# Editing a minibinder against a Rieske domain-containing protein

The target is a Rieske domain-containing protein from Bacteroidota.

Target sequence, possibly a single domain of the protein: MHHNHFGVVTESKIRYFFIYSLIVFLLVSCERNKNDVIPDVYVEFTIDIFDYQALESIAGSVVVDENDMRIIDREYAGGFDGNGIIIYRSMENEFMAYDRTCPHDYAVNGLSIKVNVDFTRAVCPKCSTYYELFSFGTPSDGPGQYPLKNYRTRFDGRYLRVWNN

Starting binder sequence: MLETLRRYYEFLERLERRFERRPDLKDPEARRRLIMQIKMLKELVAQFEENGVTPEKLEAVKKIFEMILEAAEEIERADQ

Backbone model:
Amino acid sequence: MHHNHFGVVTESKIRYFFIYSLIVFLLVSCERNKNDVIPDVYVEFTIDIFDYQALESIAGSVVVDENDMRIIDREYAGGFDGNGIIIYRSMENEFMAYDRTCPHDYAVNGLSIKVNVDFTRAVCPKCSTYYELFSFGTPSDGPGQYPLKNYRTRFDGRYLRVWNN
Amino acid sequence: MLETLRRYYEFLERLERRFERRPDLKDPEARRRLIMQIKMLKELVAQFEENGVTPEKLEAVKKIFEMILEAAEEIERADQ
Repeated sequence: MHHNHFGVVTESKIRYFFIYSLIVFLLVSCERNKNDVIPDVYVEFTIDIFDYQALESIAGSVVVDENDMRIIDREYAGGFDGNGIIIYRSMENEFMAYDRTCPHDYAVNGLSIKVNVDFTRAVCPKCSTYYELFSFGTPSDGPGQYPLKNYRTRFDGRYLRVWNN
Repeated sequence: MLETLRRYYEFLERLERRFERRPDLKDPEARRRLIMQIKMLKELVAQFEENGVTPEKLEAVKKIFEMILEAAEEIERADQ
């Protein structure tokens, strides 16, 4: 008799704990999907910063893609639809990497449109949404409501690794 | 233009310290992102102070500064 009462209470707390943990896990996954309208493709490449003069300065940027012979593992540098990746130097030792695909035109119309860099911003030539490279790719003007898709970066003082796995 | 950049830098330093002293804010991710943006703008301003700035680049700094101020106000408003 005593075993049944103790077992029931313990099992209920464990079940509640697992349910709570599962809900938190699902919410994290949903948040990631809601904020990333550009489909994932495999991205994994390395650049030598010294090959890109525009990256010598903070707020400097370059666009790279799989046609850039200087890239290590360049076949994985195209991003979605091979549109390219914007590399933006946000600080002396920090870079940001953004998929060049306009998330508004993809989300609304399924179109694959390349945004163009305009100093600290990128602009879609079709919908005229401005994306703030300084502010994690967030839209600041125009119809777009989704940020640019970003990629992970690691800088060792000379080489920049970019990936999304 | 240089005196304006110096004033931005000094204000950003005070704003950075204000938010670094608030790990208790309800949205810690928003706080972390704001502090990062402040550091980024401080470094950009410092680069312009050293190397010179054009009116166009100064206007861009002003717009970023205003976005940072708006984000800071929103974080504090949401915490109340």

All structures and effects on binding described here are computational predictions, and none has been measured.

## 1. Mutant N51K

Is the N51K mutant a stronger or a weaker binder than the starting design, our first reference?

Prediction: A stronger binder, and it becomes the reference.

Asn51, on the binder's second helix, has no steady contact with the target, while the longer lysine just grazes the target's Ser57. So faint a contact does not explain the gain.

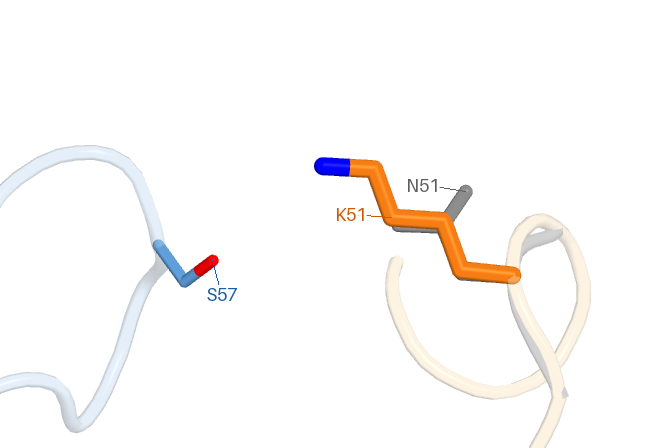
N51K beside the target's Ser57, with the old side chain in gray, the new one in orange and the target in blue. Here and below, any dashes link polar atoms that lie close in one sampled model; the description keeps to bonds found in a majority of the models.

## 2. Mutant I64M

How would I64M change the binder's engagement with the target?

Prediction: It strengthens engagement, and the edit is carried forward.

On the binder's third helix, isoleucine and methionine both rest against the target's Thr120 and Phe134. Methionine is unbranched and more flexible, so it may fit this surface more comfortably. The binder's Glu56 also picks up a contact with the target's Phe119.

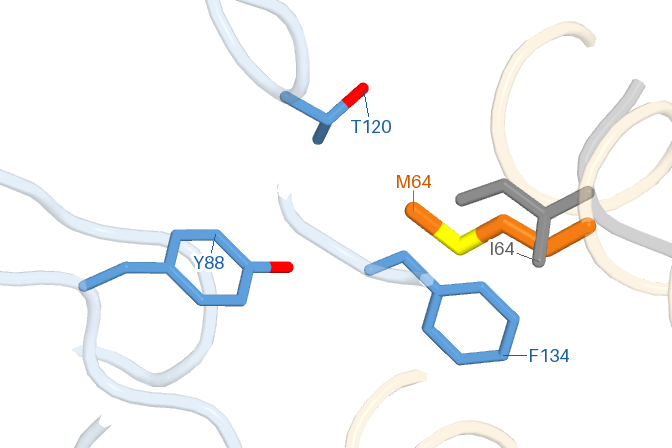
I64M with the target's Tyr88, Thr120 and Phe134.

## 3. Mutant R33Y

Does R33Y disrupt the binder's association with the target?

Prediction: Yes, association is weakened, so Arg33 stays.

Arg33, on the binder's second helix, lies against the target's Phe136. Tyrosine reaches the same ring, but the binder shifts its position. A flexible arginine, with its flat charged tip, may suit this aromatic partner better than another ring does.

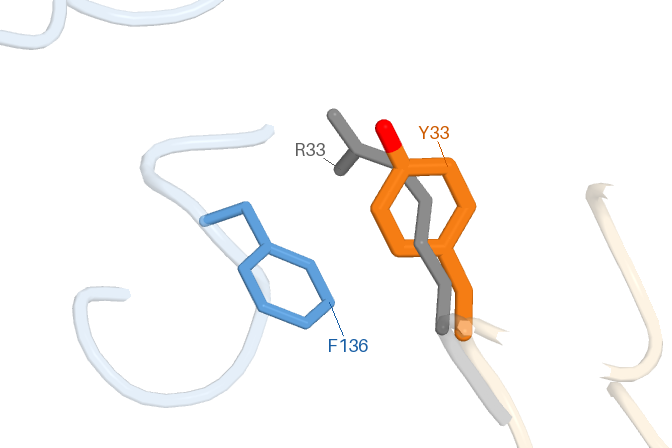
R33Y next to the target's Phe136.

## 4. Mutant K51S

What happens to binding if we go with K51S?

Prediction: It is roughly unchanged, and the reference keeps Lys51.

The short serine gives up lysine's light touch on the target's Ser57 at no apparent cost. That suggests the touch was not the reason lysine did better than asparagine.

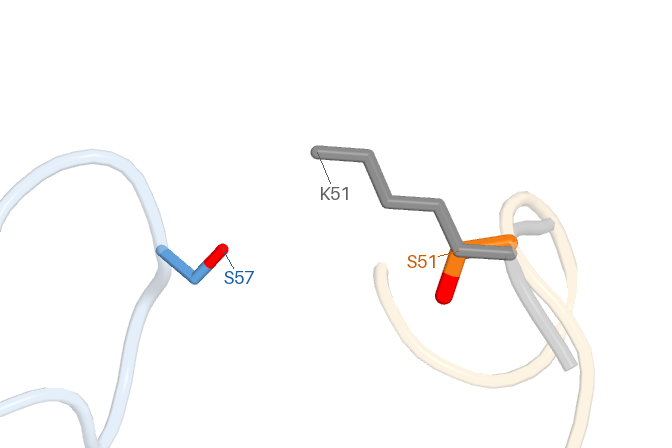
K51S near the target's Ser57.

## 5. Mutant Q47F

Which better describes the Q47F mutant: a stronger binder than the reference, or a weaker one?

Prediction: Neither; it binds about equally well, and Gln47 remains.

Gln47, on the binder's second helix, sits against the target's Ser57 and Ile58 and hydrogen-bonds to the Ile58 backbone. Phenylalanine keeps those neighbours but cannot form the bond. Either the bond contributes little or the ring's nonpolar surface makes up for it.

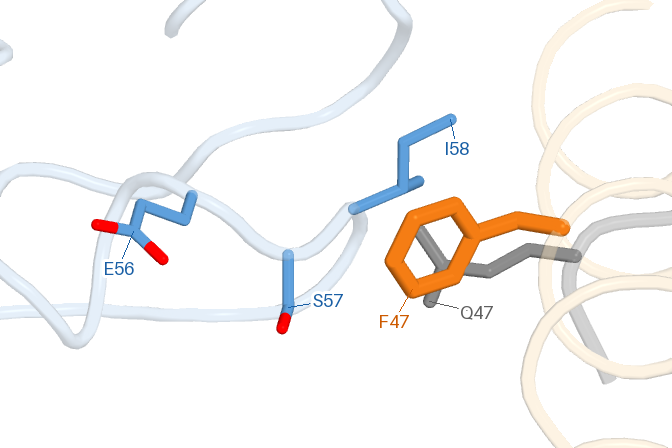
Q47F with the target's Glu56, Ser57 and Ile58.

## 6. Mutant I68V

How would I68V affect engagement with the target?

Prediction: It leaves engagement about the same, and the edit is not adopted.

Ile68, on the binder's third helix, meets the target's Phe134. Valine is a carbon smaller but still reaches that ring, so either branched, nonpolar side chain seems sufficient.

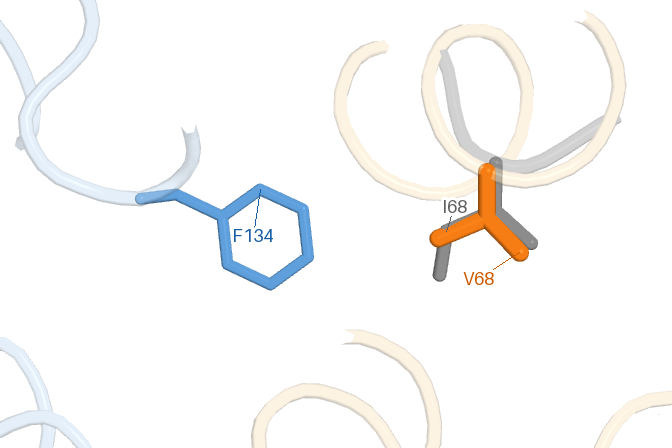
I68V beside the target's Phe134.

## 7. Mutant L44R

Does L44R disrupt association with the target?

Prediction: Yes, severely, and the reference keeps Leu44.

Leu44, on the binder's second helix, nestles against the target's Ile58 and Ala59. With arginine, the binder cannot be placed reliably, so there are no new contacts to interpret. A likely cause is the cost of pushing a long, charged side chain onto a nonpolar patch.

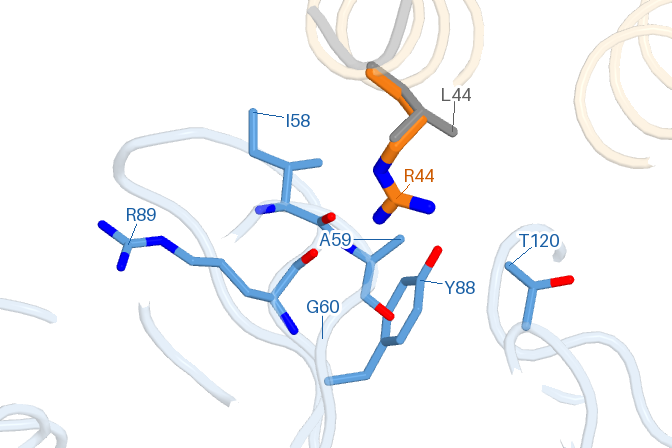
L44R laid onto the reference's pose, among target residues including Ile58, Ala59 and Tyr88.

## 8. Mutant K63W

What happens to binding with K63W?

Prediction: Very little changes, so Lys63 stays.

Lys63, on the binder's third helix, holds its positive charge near the target's similarly charged Arg121. Tryptophan removes that pairing, leans on the target's Glu132 and hydrogen-bonds to it, while the binder's Met67 gains contact with the target's Phe134. These changes look attractive, but added contacts need not improve predicted binding.

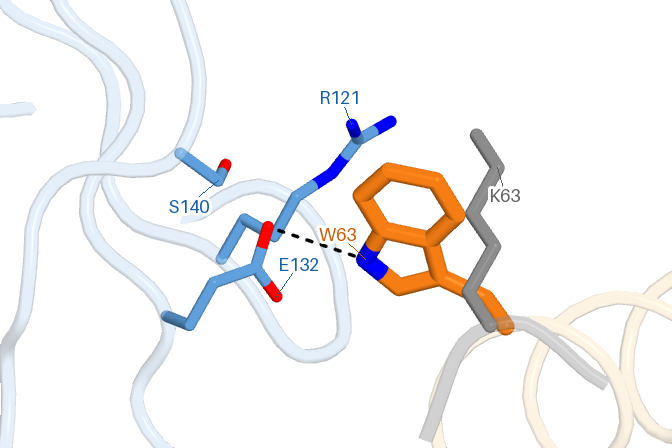
K63W with the target's Arg121, Glu132 and Ser140.

## 9. Mutant M36Y, M40W, A60T

Do M36Y, M40W and A60T together make a stronger binder than the reference, or a weaker one?

Prediction: A much weaker one, and none of the edits is kept.

On the binder's second helix, Met36 touches the target's Met91 and Phe136, whereas tyrosine finds no steady partner. The binder's Met40 fits among the target's Ser90, Met91, Met96 and Phe134; tryptophan keeps these and adds the target's Phe136 and a hydrogen bond to its Glu94. At binder position 60, on the third helix, threonine meets the target's Phe119 as alanine did.

The binder also shifts, and its Glu56 leaves Phe119. The bulky tryptophan may force this movement, but the effects of the edits cannot be separated.

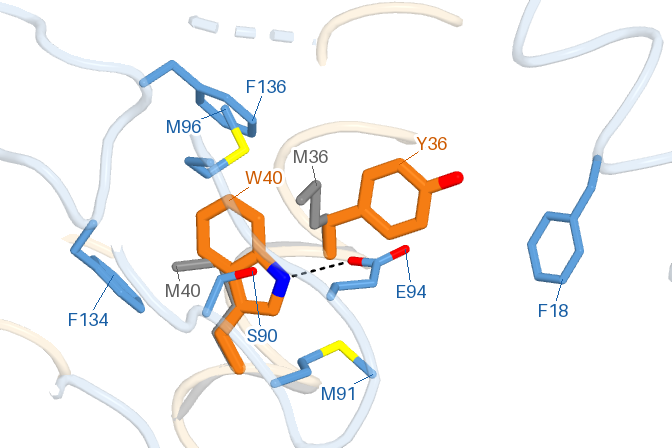
M40W and M36Y, with the old binder laid onto the new pose, near target residues including Met91, Glu94, Met96, Phe134 and Phe136.

## 10. Mutant R33L, Q37M, M64I

How would R33L, Q37M and M64I together change engagement?

Prediction: They weaken it greatly, and the reference stands.

In the reference, the binder's Arg33 lies on the target's Phe136, and the binder's Met64 on the target's Thr120 and Phe134. Gln37, on the binder's second helix, contacts the target's Phe134 and Phe136 and hydrogen-bonds to its Ser135.

The mutant has no dependable modelled arrangement on the target. M64I reverses an earlier gain, and methionine lacks glutamine's hydrogen-bonding amide. Both could contribute, as could the loss of arginine.

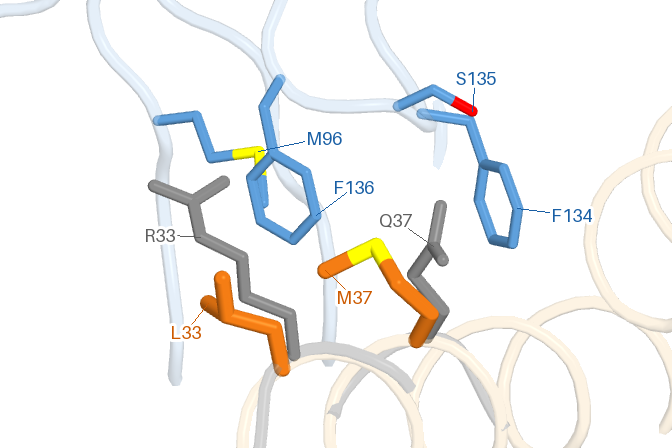
Q37M and R33L laid onto the reference's pose, with the target's Met96, Phe134, Ser135 and Phe136.

## 11. Mutant E43Y

Does E43Y disrupt the binder's association with the target?

Prediction: Yes, by a wide margin, so the edit is dropped.

Glu43, on the binder's second helix, rests on the target's Met91 and hydrogen-bonds to the backbone of its Glu92. Tyrosine keeps the Met91 contact but loses the bond, which may be an important anchor on this loop. Elsewhere, the binder's Met67 gains the target's Phe134, and the binder's Glu56 loses the target's Phe119.

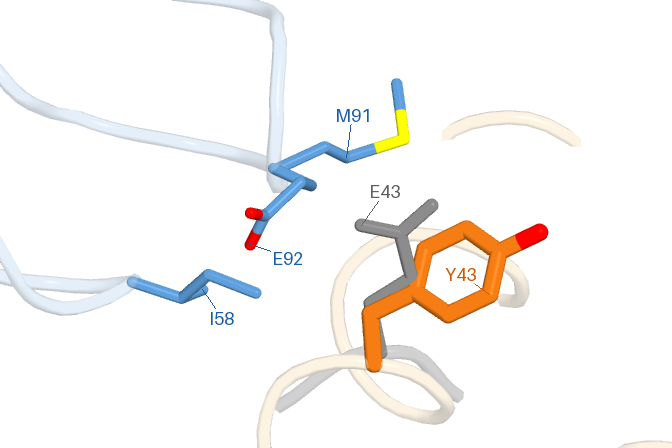
E43Y with the target's Ile58, Met91 and Glu92.

## 12. Mutant Q37L

What happens to binding if we go with Q37L?

Prediction: Binding gets much weaker, and Gln37 is retained.

Leucine lies along the target's Phe134, Ser135 and Phe136, covering much the same ground as glutamine, but its side chain cannot hydrogen-bond to Ser135. Because this edit comes alone, it suggests that the loop needs a polar partner here despite its flanking aromatic rings.

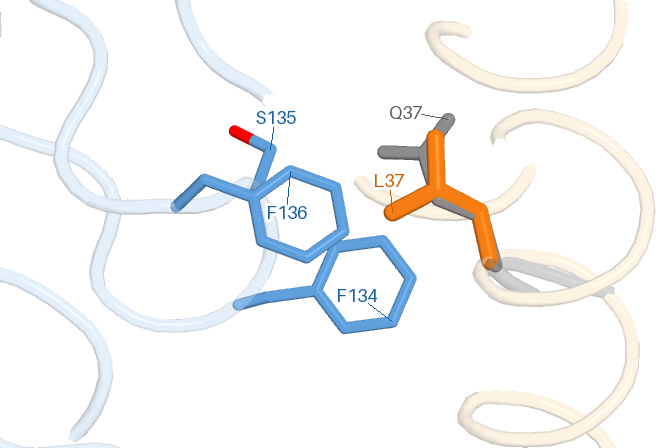
Q37L, with the old binder laid onto the new pose, beside the target's Phe134, Ser135 and Phe136.

## 13. Mutant F48K

Is the F48K mutant a stronger binder than the reference, or a weaker one?

Prediction: Neither; it binds about equivalently, and Phe48 stays.

At this site on the binder's second helix, neither side chain makes steady contact with the target. That is probably why trading a nonpolar group for a charge is tolerated here, unlike at binder position 44.

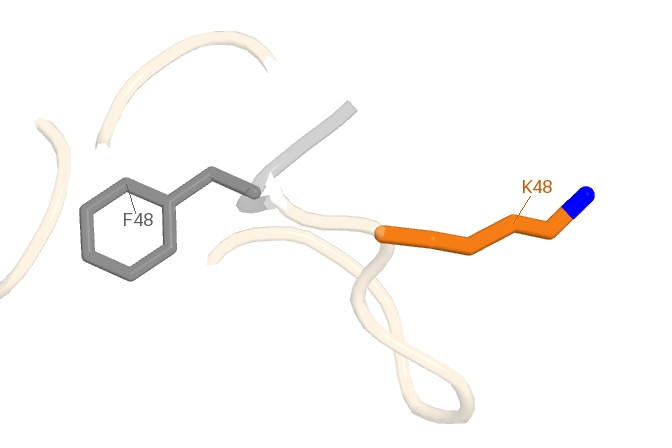
F48K, with the old binder laid onto the new pose and no target residue close enough to draw.

## 14. Mutant E43Q, V45I, K63R

How would E43Q, V45I and K63R together change engagement?

Prediction: They strengthen it, and all three join the reference.

The binder's Gln43 preserves glutamate's contact with the target's Met91 and its bond to the Glu92 backbone, while shedding a negative charge near that acidic residue. Position 45, on the binder's second helix, has no steady target contact as valine or isoleucine.

The binder's Arg63 gains a hydrogen bond to the target's Thr120 and presses against its Arg121, although the like charges remain close. The neutral amide and the new arginine contacts are both plausible contributors, but no edit can be credited alone.

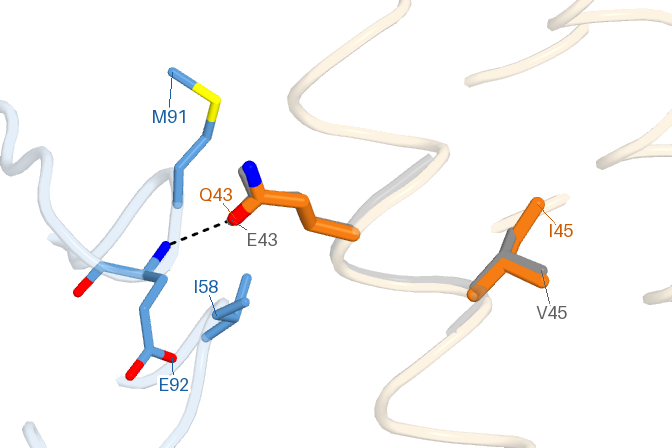
E43Q and V45I with the target's Ile58, Met91 and Glu92.

## 15. Mutant M64F

Does M64F disrupt association with the target?

Prediction: Yes, association is weakened, so Met64 remains.

Phenylalanine meets the target's Thr120 and Phe134 as methionine does, but the binder's Ala60 loses touch with the target's Phe119. Both a rigid ring and the branched isoleucine fare worse than methionine here, which suggests that an adaptable shape matters more than nonpolar bulk.

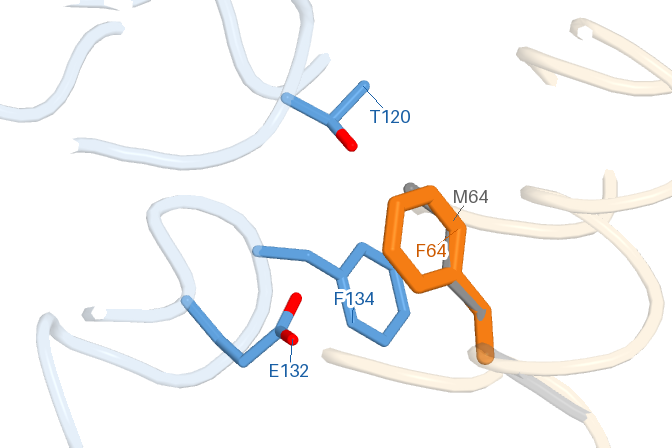
M64F, with the old binder laid onto the new pose, near the target's Thr120, Glu132 and Phe134.

## 16. Mutant M40Q

What happens to binding with M40Q?

Prediction: It gets weaker, and the reference keeps Met40.

Glutamine retains methionine's contacts with the target's Ser90, Met91 and Phe134 but loses Met96. The side chains are similar in length, so the likely problem is a polar amide in largely nonpolar surroundings.

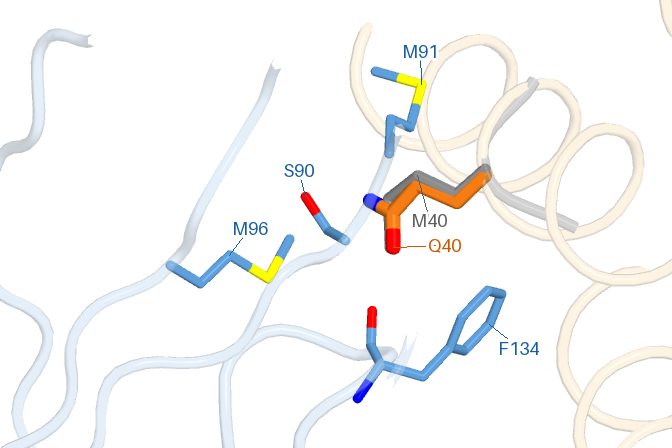
M40Q among the target's Ser90, Met91, Met96 and Phe134.

## 17. Mutant Q37Y, K39Y, F48V

Do Q37Y, K39Y and F48V together make a stronger binder than the reference, or a weaker one?

Prediction: A far weaker one, and the reference is unchanged.

All three edits lie on the binder's second helix. Tyr37 touches the target's Phe134 and Ser135 but loses the Ser135 hydrogen bond and the Phe136 contact. Tyr39 settles onto the target's Met91, which lysine only brushed, and Val48 gives up phenylalanine's faint contact with the target's Phe119.

The binder's Lys51 gains a hydrogen bond to the target's Ser57, but the binder's Arg33 and Ile68 come away from the target's Phe136 and Phe134, respectively. Given the Q37L result, losing Gln37 is a likely cause, though this mutant does not isolate it.

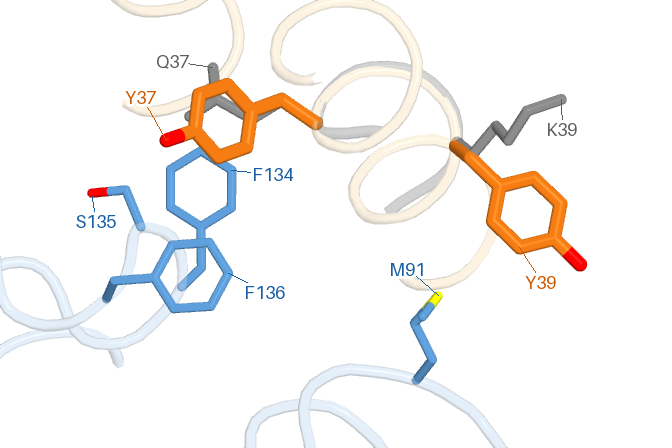
Q37Y and K39Y, with the old binder laid onto the new pose, beside the target's Met91, Phe134, Ser135 and Phe136.

## What this target wants from a binder

The best design carries E43Q, V45I, N51K, K63R and I64M. It is predicted to bind far better than the starting design, with a confidently modelled interface.

Its sequence: MLETLRRYYEFLERLERRFERRPDLKDPEARRRLIMQIKMLKQLIAQFEEKGVTPEKLEAVKRMFEMILEAAEEIERADQ

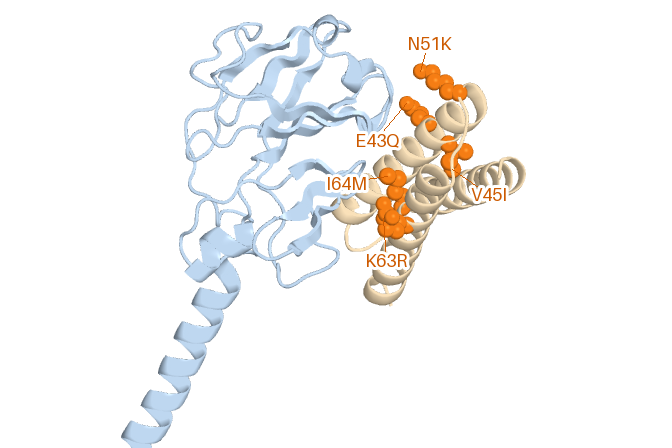
The whole final complex, with the target in pale blue, the binder in pale orange and the side chains that differ from the start as orange spheres.

The predictions favor a binder whose second and third helices present well-fitted nonpolar side chains. Met40 lies against the target's Met91, Met96 and Phe134, Leu44 against its Ile58 and Ala59, and Met64 against its Thr120 and Phe134. They disfavor a polar amide at binder position 40, arginine at 44, and isoleucine or phenylalanine at 64.

They also favor particular polar partners: the binder's Gln37 for the target's Ser135, and glutamine or glutamate at binder position 43 for the target's Glu92 backbone. Every mutant that gives up either hydrogen bond is predicted to bind far worse. Against the target's Phe136, arginine is preferred to tyrosine at binder position 33.

Binder positions 47, 48, 63 and 68 tolerate the single edits tried, and at 51 serine does about as well as lysine. Arg63 is favored only as part of a combined change. The predictions therefore leave room for variation at these sites, while favoring designs that keep the nonpolar fit and the hydrogen bonds from positions 37 and 43.